# Side-chain recognition between a minibinder and a DUF7884 domain-containing protein

The starting design was a 68-residue minibinder with two helices, and it had no reliably modelled position on its target, a DUF7884 domain-containing protein. Every structure and binding outcome here comes from computation, not experiment.

Target sequence: MASELSQRAAGVLRQVFANVQADFCFRLWDGTVVAFGTGAPAFTVVIYASATFVRLMRDPSPLVFGEAYVESAIDIEGDLFAAMHVATALESLRLPLAQRLRLLLSICPAALRPPPRQTPA

Starting design: HMKPWPGESPEELEERRRVLLESLANLSALMDKYQAKIDAAGGRNDAADRRMYAKAEAAYKQFEAELQ

Predicted complex (target, then binder):
């Protein structure tokens, strides 16, 4: 059973990882699978809760990814090191703050309140 | 020294090495944190902290082996 939230998360993942050249997939909290690349996936990122997905999208850095893994908020099936490399590639893509916030709000608007005032960088 | 992945450039290998070293430092700090929480718990209600410690340690060892 695919929830509306998991389908929105799948859309966000396709946007965020559109330019990452790697074979991997995600399995979301309701069993939804989102695959990337043209070959067999080297690893699968299992995300156990929508709140964990939001946390990762707010700060997609190797540090936050490693913390989520250690806390068992995610699990990695397959090549853990390949998964860390993809997380590093995400950091170098430097998604704009406004785009990251828009993606997060599309998933769970009530859980994400914007800051009182945005300051341009 | 680390083995390059198929098709990985020397520059990509160096970046991966930097990320590995940073990850090892972060995992070591997490292990210290959970060890302190386990010690403070005195053997009671510490199963979650022990699982987190063990998972950090396992990841540390996997990443450490990659540096070999």
């Amino acid at each position: 059973m695919a929830s509306e939230l998991s389908q929105r998360a799948a859309g966000v993942l396709r946007q965020v990882f559109a330019n990452v050249q790697a074979d991997f997939c995600f399995r979301l909290w309701d069993g939804t699978v989102v695959a990337f690349g043209t070959g067999a996936p080297a690893f699968t990122v299992v995300i156990y809760a929508s709140a964990t997905f939001v946390r990762l999208m707010r700060d997609p850095s190797p540090l936050v990814f490693g913390e989520a893994y250690v806390e068992s908020a995610i699990d990695i099936e397959g090549d853990l090191f390949a998964a860390m490399h993809v997380a590093t590639a995400l950091e170098s893509l430097r998604l704009p703050l406004a785009q990251r916030l828009r993606l997060l709000l599309s998933i769970c608007p009530a859980a994400l309140r914007p800051p009182p005032r945005q300051t341009p960088a | 020294h680390m083995k390059p992945w198929p098709g990985e450039s020397p520059e990509e290998l160096e970046e991966r090495r930097r990320v590995l070293l940073e990850s090892l430092a972060n995992l070591s700090a997490l292990m210290d944190k959970y060890q302190a929480k386990i010690d403070a718990a005195g053997g009671r209600n510490d199963a979650a902290d022990r699982r987190m410690y063990a998972k950090a340690e396992a990841a540390y060892k996997q990443f450490e082996a990659e540096l070999q």

## Round 1: W5Y/K55M/A56V

The edits replaced binder Trp5, in a loop, and Lys55 and Ala56, in the second helix, none of which had assignable contacts. Together they seemed unfavorable to predicted binding, and the start remained the working design. The variant also lacked a settled placement, leaving no contacts to explain the loss.

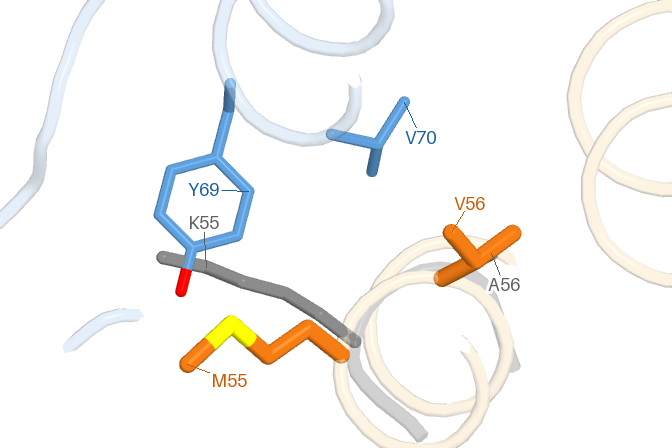
K55M and A56V near target Tyr69 and Val70, with the old binder laid onto the new pose (old side chains gray, new orange, target residues blue). Only one of the repeated predictions is pictured each time, with dashes for its possible hydrogen bonds; the text counts only contacts that most of the models share.

## Round 2: L20M/N26M/M52A

Binder Leu20 and Asn26 lay in the first helix and Met52 in the second, all without defined partners. The variant was predicted to bind far more tightly and became the working design.

The binder now docked convincingly: Met20 rested on target Phe81, Met26 on target Leu63, Gly66 and Met84, and Ala52 on target Val70. Methionine probably suited its nonpolar surroundings better than asparagine, and alanine may have allowed a closer approach, but no edit was tested alone.

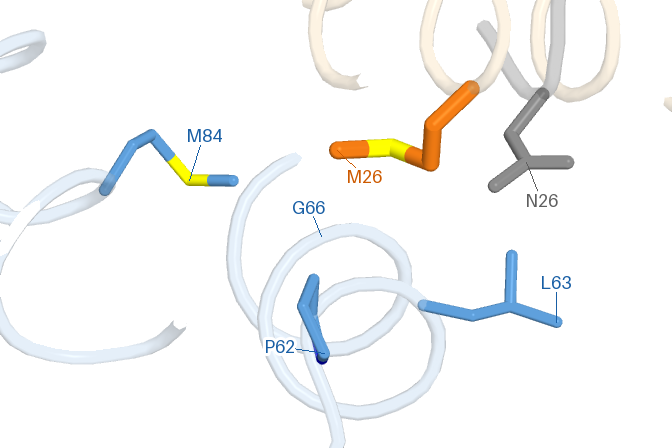
N26M beside target Pro62, Leu63, Gly66 and Met84.

## Round 3: V19L

Binder Val19, in the first helix, lay against target Phe81, His85 and Thr88. Predicted binding strength with leucine seemed level with the working design, so valine stayed. Leucine kept His85 and Thr88 but lost Phe81, suggesting some latitude in how this position was filled.

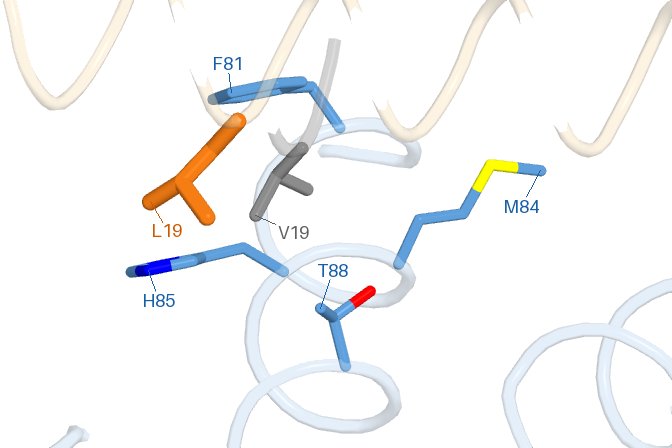
V19L beside target Phe81, Met84, His85 and Thr88.

## Round 4: R16K

Binder Arg16, a helical turn earlier, leaned on target Phe81. With lysine, computed binding stayed put, and arginine was retained. Lysine only grazed the ring, so close packing here probably contributed little.

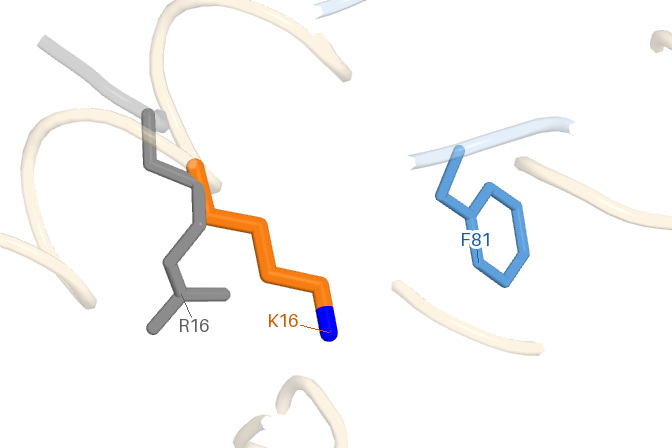
R16K beside target Phe81.

## Round 5: A56Y

Binder Ala56 made only glancing contact with target Val70. The predicted outcome of tyrosine for target engagement was a large loss, and alanine stayed. The variant no longer docked reliably, perhaps because the bulky ring could not fit where the second helix approached the target.

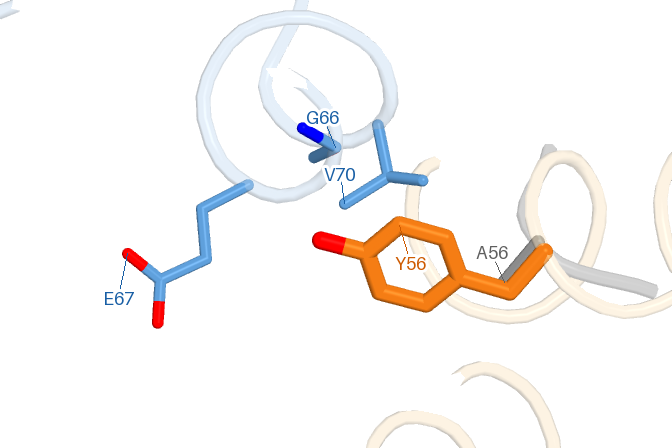
A56Y laid onto the earlier design's pose, near target Gly66, Glu67 and Val70.

## Round 6: R51V

Binder Arg51, in the second helix, brushed target Val70. Modelled binding after the edit remained comparable, and arginine was kept. Valine made no lasting target contact, consistent with a peripheral position where neither length nor charge mattered much.

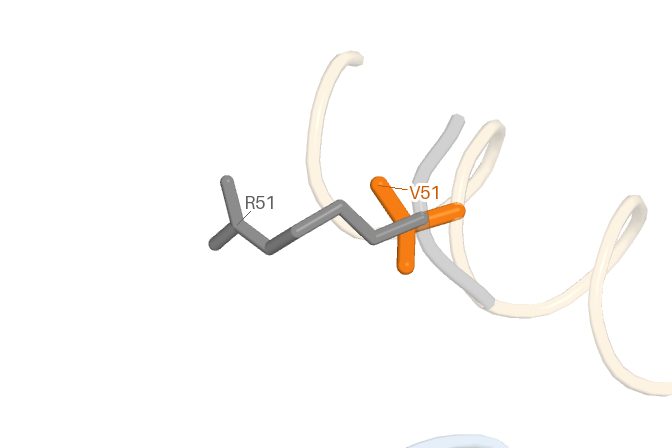
R51V, with no target residue close enough to be drawn.

## Round 7: K55T

Binder Lys55 lay across target Tyr69 and Val70, hydrogen-bonding to the Tyr69 backbone and to target Ser72. Threonine seemed inconsequential for predicted binding and was not adopted. It preserved the packing without the hydrogen bonds, which may have added little because water competes for such polar groups.

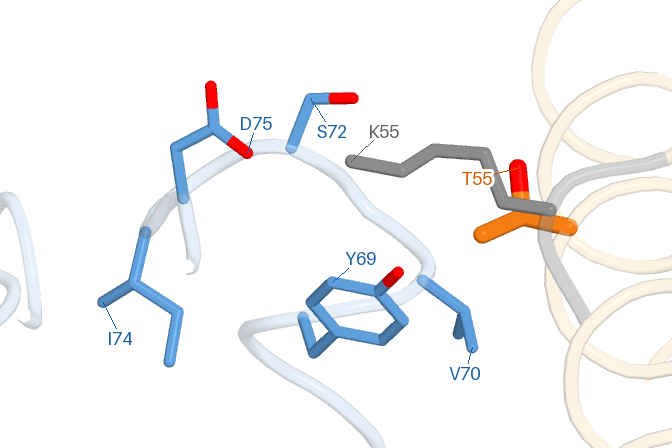
K55T beside target Tyr69, Val70, Ser72, Ile74 and Asp75.

## Round 8: L30F/K55F/A56I

Binder Leu30, in the first helix, covered target Gly66, Glu67 and Val70. Binder Lys55 engaged target Tyr69, Val70 and Ser72, while binder Ala56 skimmed Val70. The variant was predicted to bind far less tightly and was set aside. It had no dependable placement. Crowding by the bulkier side chains was plausible, although their separate effects were unresolved.

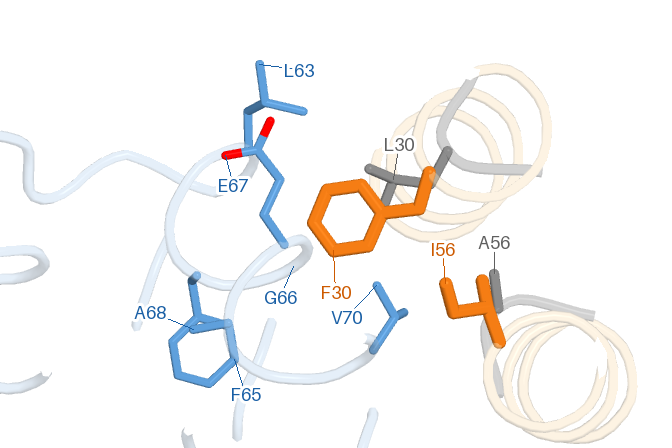
L30F and A56I laid onto the earlier design's pose, near target Leu63, Phe65, Gly66, Glu67, Ala68 and Val70.

## Round 9: F63L

Binder Phe63, in the second helix, nestled against target Leu80, Phe81 and Met84. Computed binding strength with leucine seemed lower, so phenylalanine stayed.

Leucine reached only Met84. Binder Gln62 gained contact with target Phe81, while binder Arg16 and Met20 lost theirs. The broad aromatic ring probably both covered this hydrophobic patch and helped position the first helix.

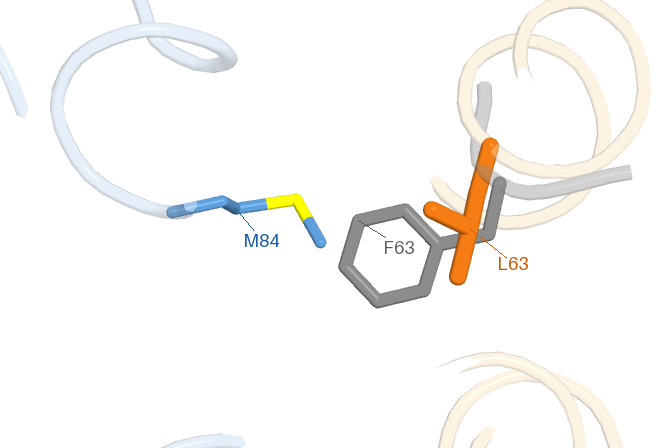
F63L beside target Met84, with the old binder laid onto the new pose.

## Round 10: Y34N/A56L/Q62I

Binder Tyr34, in the first helix, rested on target Val70 and hydrogen-bonded to target Glu71. Binder Ala56 and Gln62 lightly touched target Val70 and Leu80, respectively. Predicted binding went down sharply, and the edits were dropped. No trustworthy docking emerged. Losing the tyrosine ring or enlarging position 56 could have contributed, but neither was isolated here.

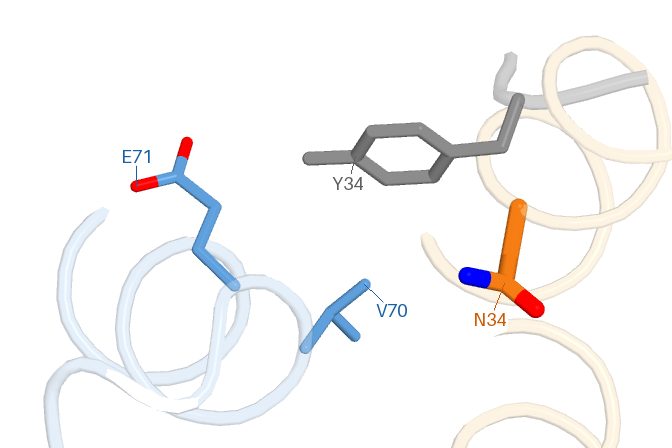
Y34N beside target Val70 and Glu71.

## Round 11: E66M

Binder Glu66, near the end of the second helix, had no persistent target partner. The computed outcome for engagement was an improvement, and E66M entered the working design. Methionine reached target Phe81, where its flexible, nonpolar side chain probably suited the aromatic surface better than a carboxylate.

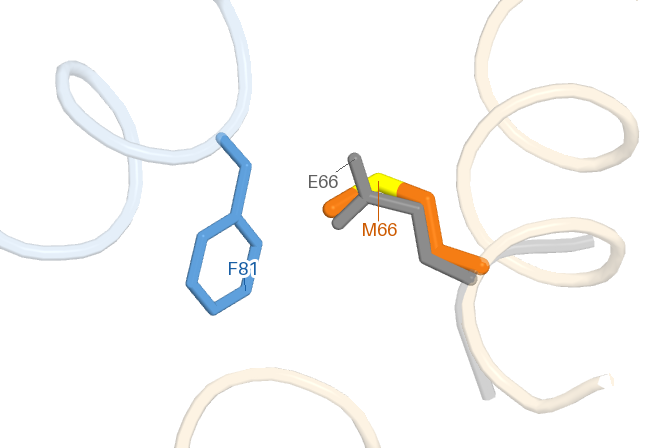
E66M beside target Phe81.

## Round 12: E22I

Binder Glu22, in the first helix, just reached target Thr88. Predicted binding improved with isoleucine, and the edit was carried forward.

Ile22 itself held no steady contact, but binder Val19 and Ser23 now settled against target Met84. The benefit may therefore have been indirect, through a small adjustment in how the helix sat.

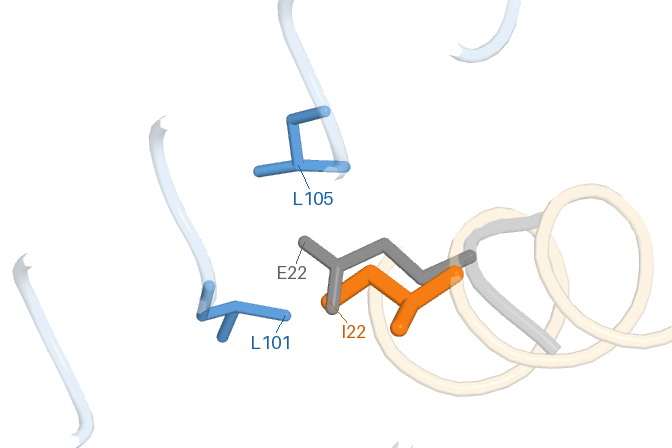
E22I near target Leu101 and Leu105, with the old binder laid onto the new pose.

## Round 13: A25G

Binder Ala25, in the first helix, made no regular contact with the target. Glycine seemed to make no difference to modelled binding, and alanine stayed. Glycine likewise found no partner, suggesting that the methyl group was dispensable for recognition.

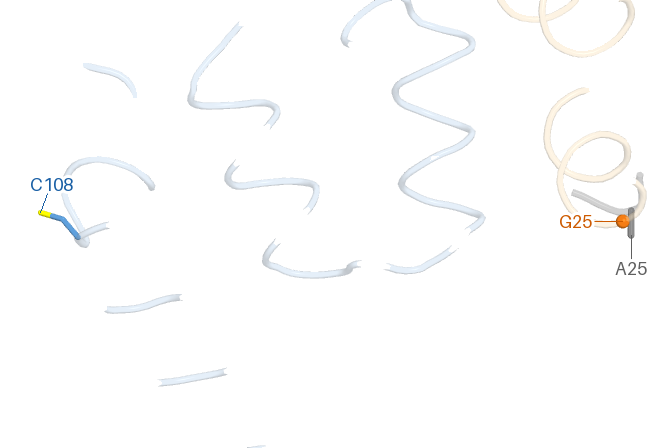
A25G near target Cys108.

## Round 14: S23A

Binder Ser23, in the first helix, sat against target Met84. The alanine variant was expected to bind less tightly than the working design, so serine was retained. Alanine still touched Met84, and the contacts did not explain why removing the hydroxyl mattered.

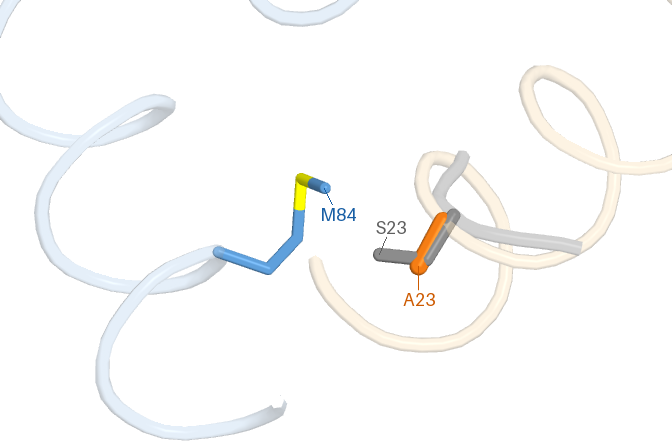
S23A beside target Met84.

## Round 15: Y34H

Binder Tyr34 lay against target Val70 and Glu71, hydrogen-bonding to the latter. Predicted binding strength with histidine seemed unchanged, and tyrosine stayed. Histidine instead formed a hydrogen bond to target Glu67, which may have offset the lost interactions.

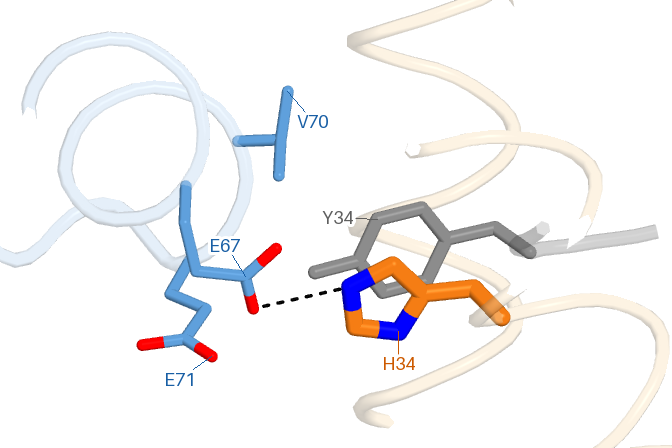
Y34H beside target Glu67, Val70 and Glu71.

## Round 16: M26F/L30H/Y34H

These edits ran along one face of the first helix. Binder Met26 touched target Leu63, Gly66 and Met84; binder Leu30 covered target Leu63, Gly66, Glu67 and Val70; and binder Tyr34 met target Val70 and Glu71. Computed binding fell steeply, and the working design stood.

The variant lost any well-defined placement. Since Y34H alone had been tolerated, the likelier causes were a rigid ring at position 26, a polar ring at position 30, or the combination. Target Gly66 has no side chain, so the helix surface there may favor closely fitting, nonaromatic partners.

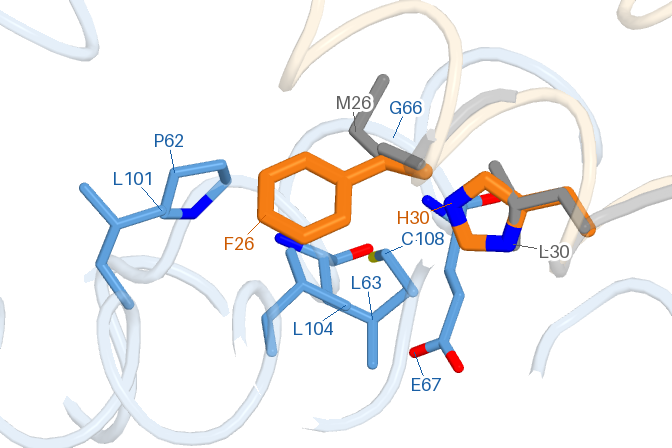
L30H and M26F laid onto the earlier design's pose, near target Pro62, Leu63, Gly66, Glu67, Leu101, Leu104 and Cys108.

## Round 17: F63D

Binder Phe63 still covered target Leu80, Phe81 and Met84. The modelled outcome of aspartate for engagement was a large loss, and phenylalanine was kept. Aspartate held no stable contact. Like leucine it lacked the ring's reach, and the cost of burying a charge probably deepened the loss.

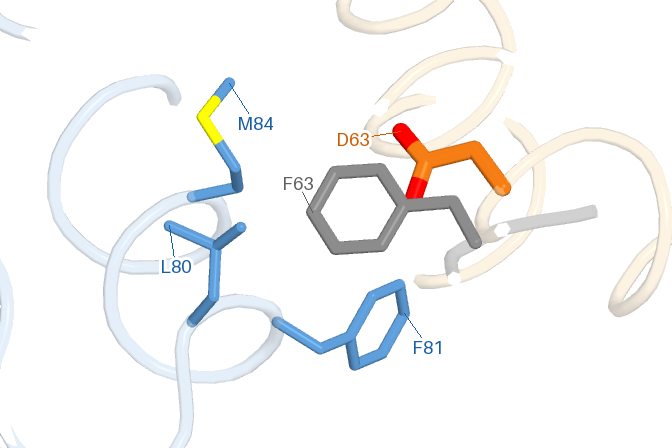
F63D beside target Leu80, Phe81 and Met84.

## Round 18: R16N

Binder Arg16 still rested on target Phe81. Predicted binding with asparagine remained comparable, and arginine stayed. Asparagine exchanged that packing for a hydrogen bond to target His85. Together with the lysine result, this suggested a tolerant position that did not require a positive charge.

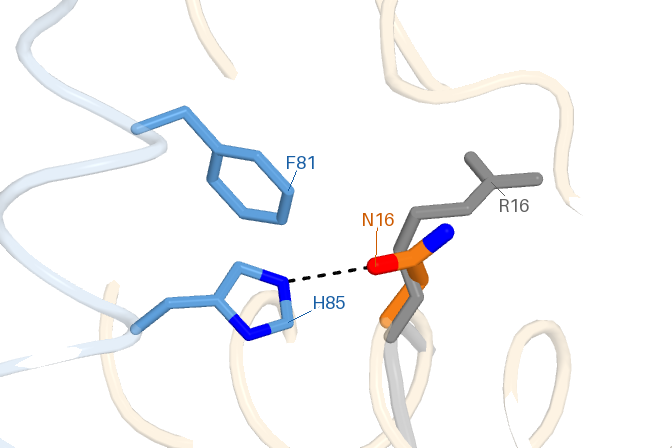
R16N beside target Phe81 and His85.

## What the target wants from a binder

The best design in the series carried L20M/E22I/N26M/M52A/E66M. It had a confidently modelled interface and was predicted to bind far better than the start.

Final design: HMKPWPGESPEELEERRRVMLISLAMLSALMDKYQAKIDAAGGRNDAADRRAYAKAEAAYKQFEAMLQ

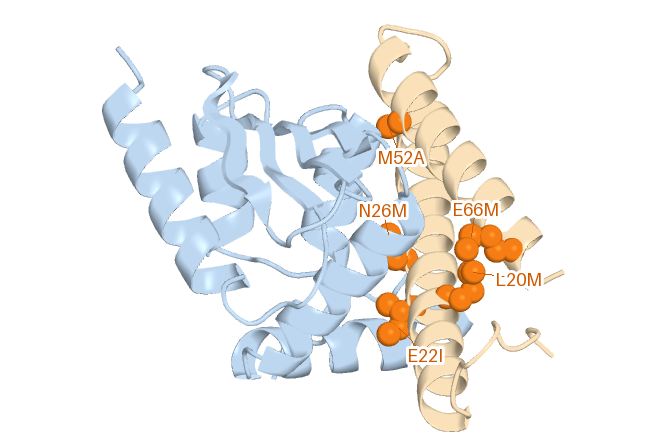
The final complex, with the target pale blue, the binder pale orange and side chains that differ from the start as orange spheres.

The predictions favored nonpolar coverage of two helical stretches of the target. Around target Leu80, Phe81 and Met84, they preferred an aromatic ring at binder position 63 and methionine at 66, with binder Val19 and Met20 alongside. From target Leu63 to Val70, the favored design used hydrophobic Met26 and Leu30 and small Ala52, although these were never varied singly. Binder Ile22 and Ser23 were also preferred, for less evident reasons.

Polar contacts appeared more negotiable. Binder positions 16, 34 and 55 accepted substitutions that changed their hydrogen bonding, while the final salt bridge from binder Lys33 to target Glu67 went untested. The predictions argued against a smaller or acidic residue at binder position 63, against bulk at 56 and, less certainly, against rings at 26 and 30.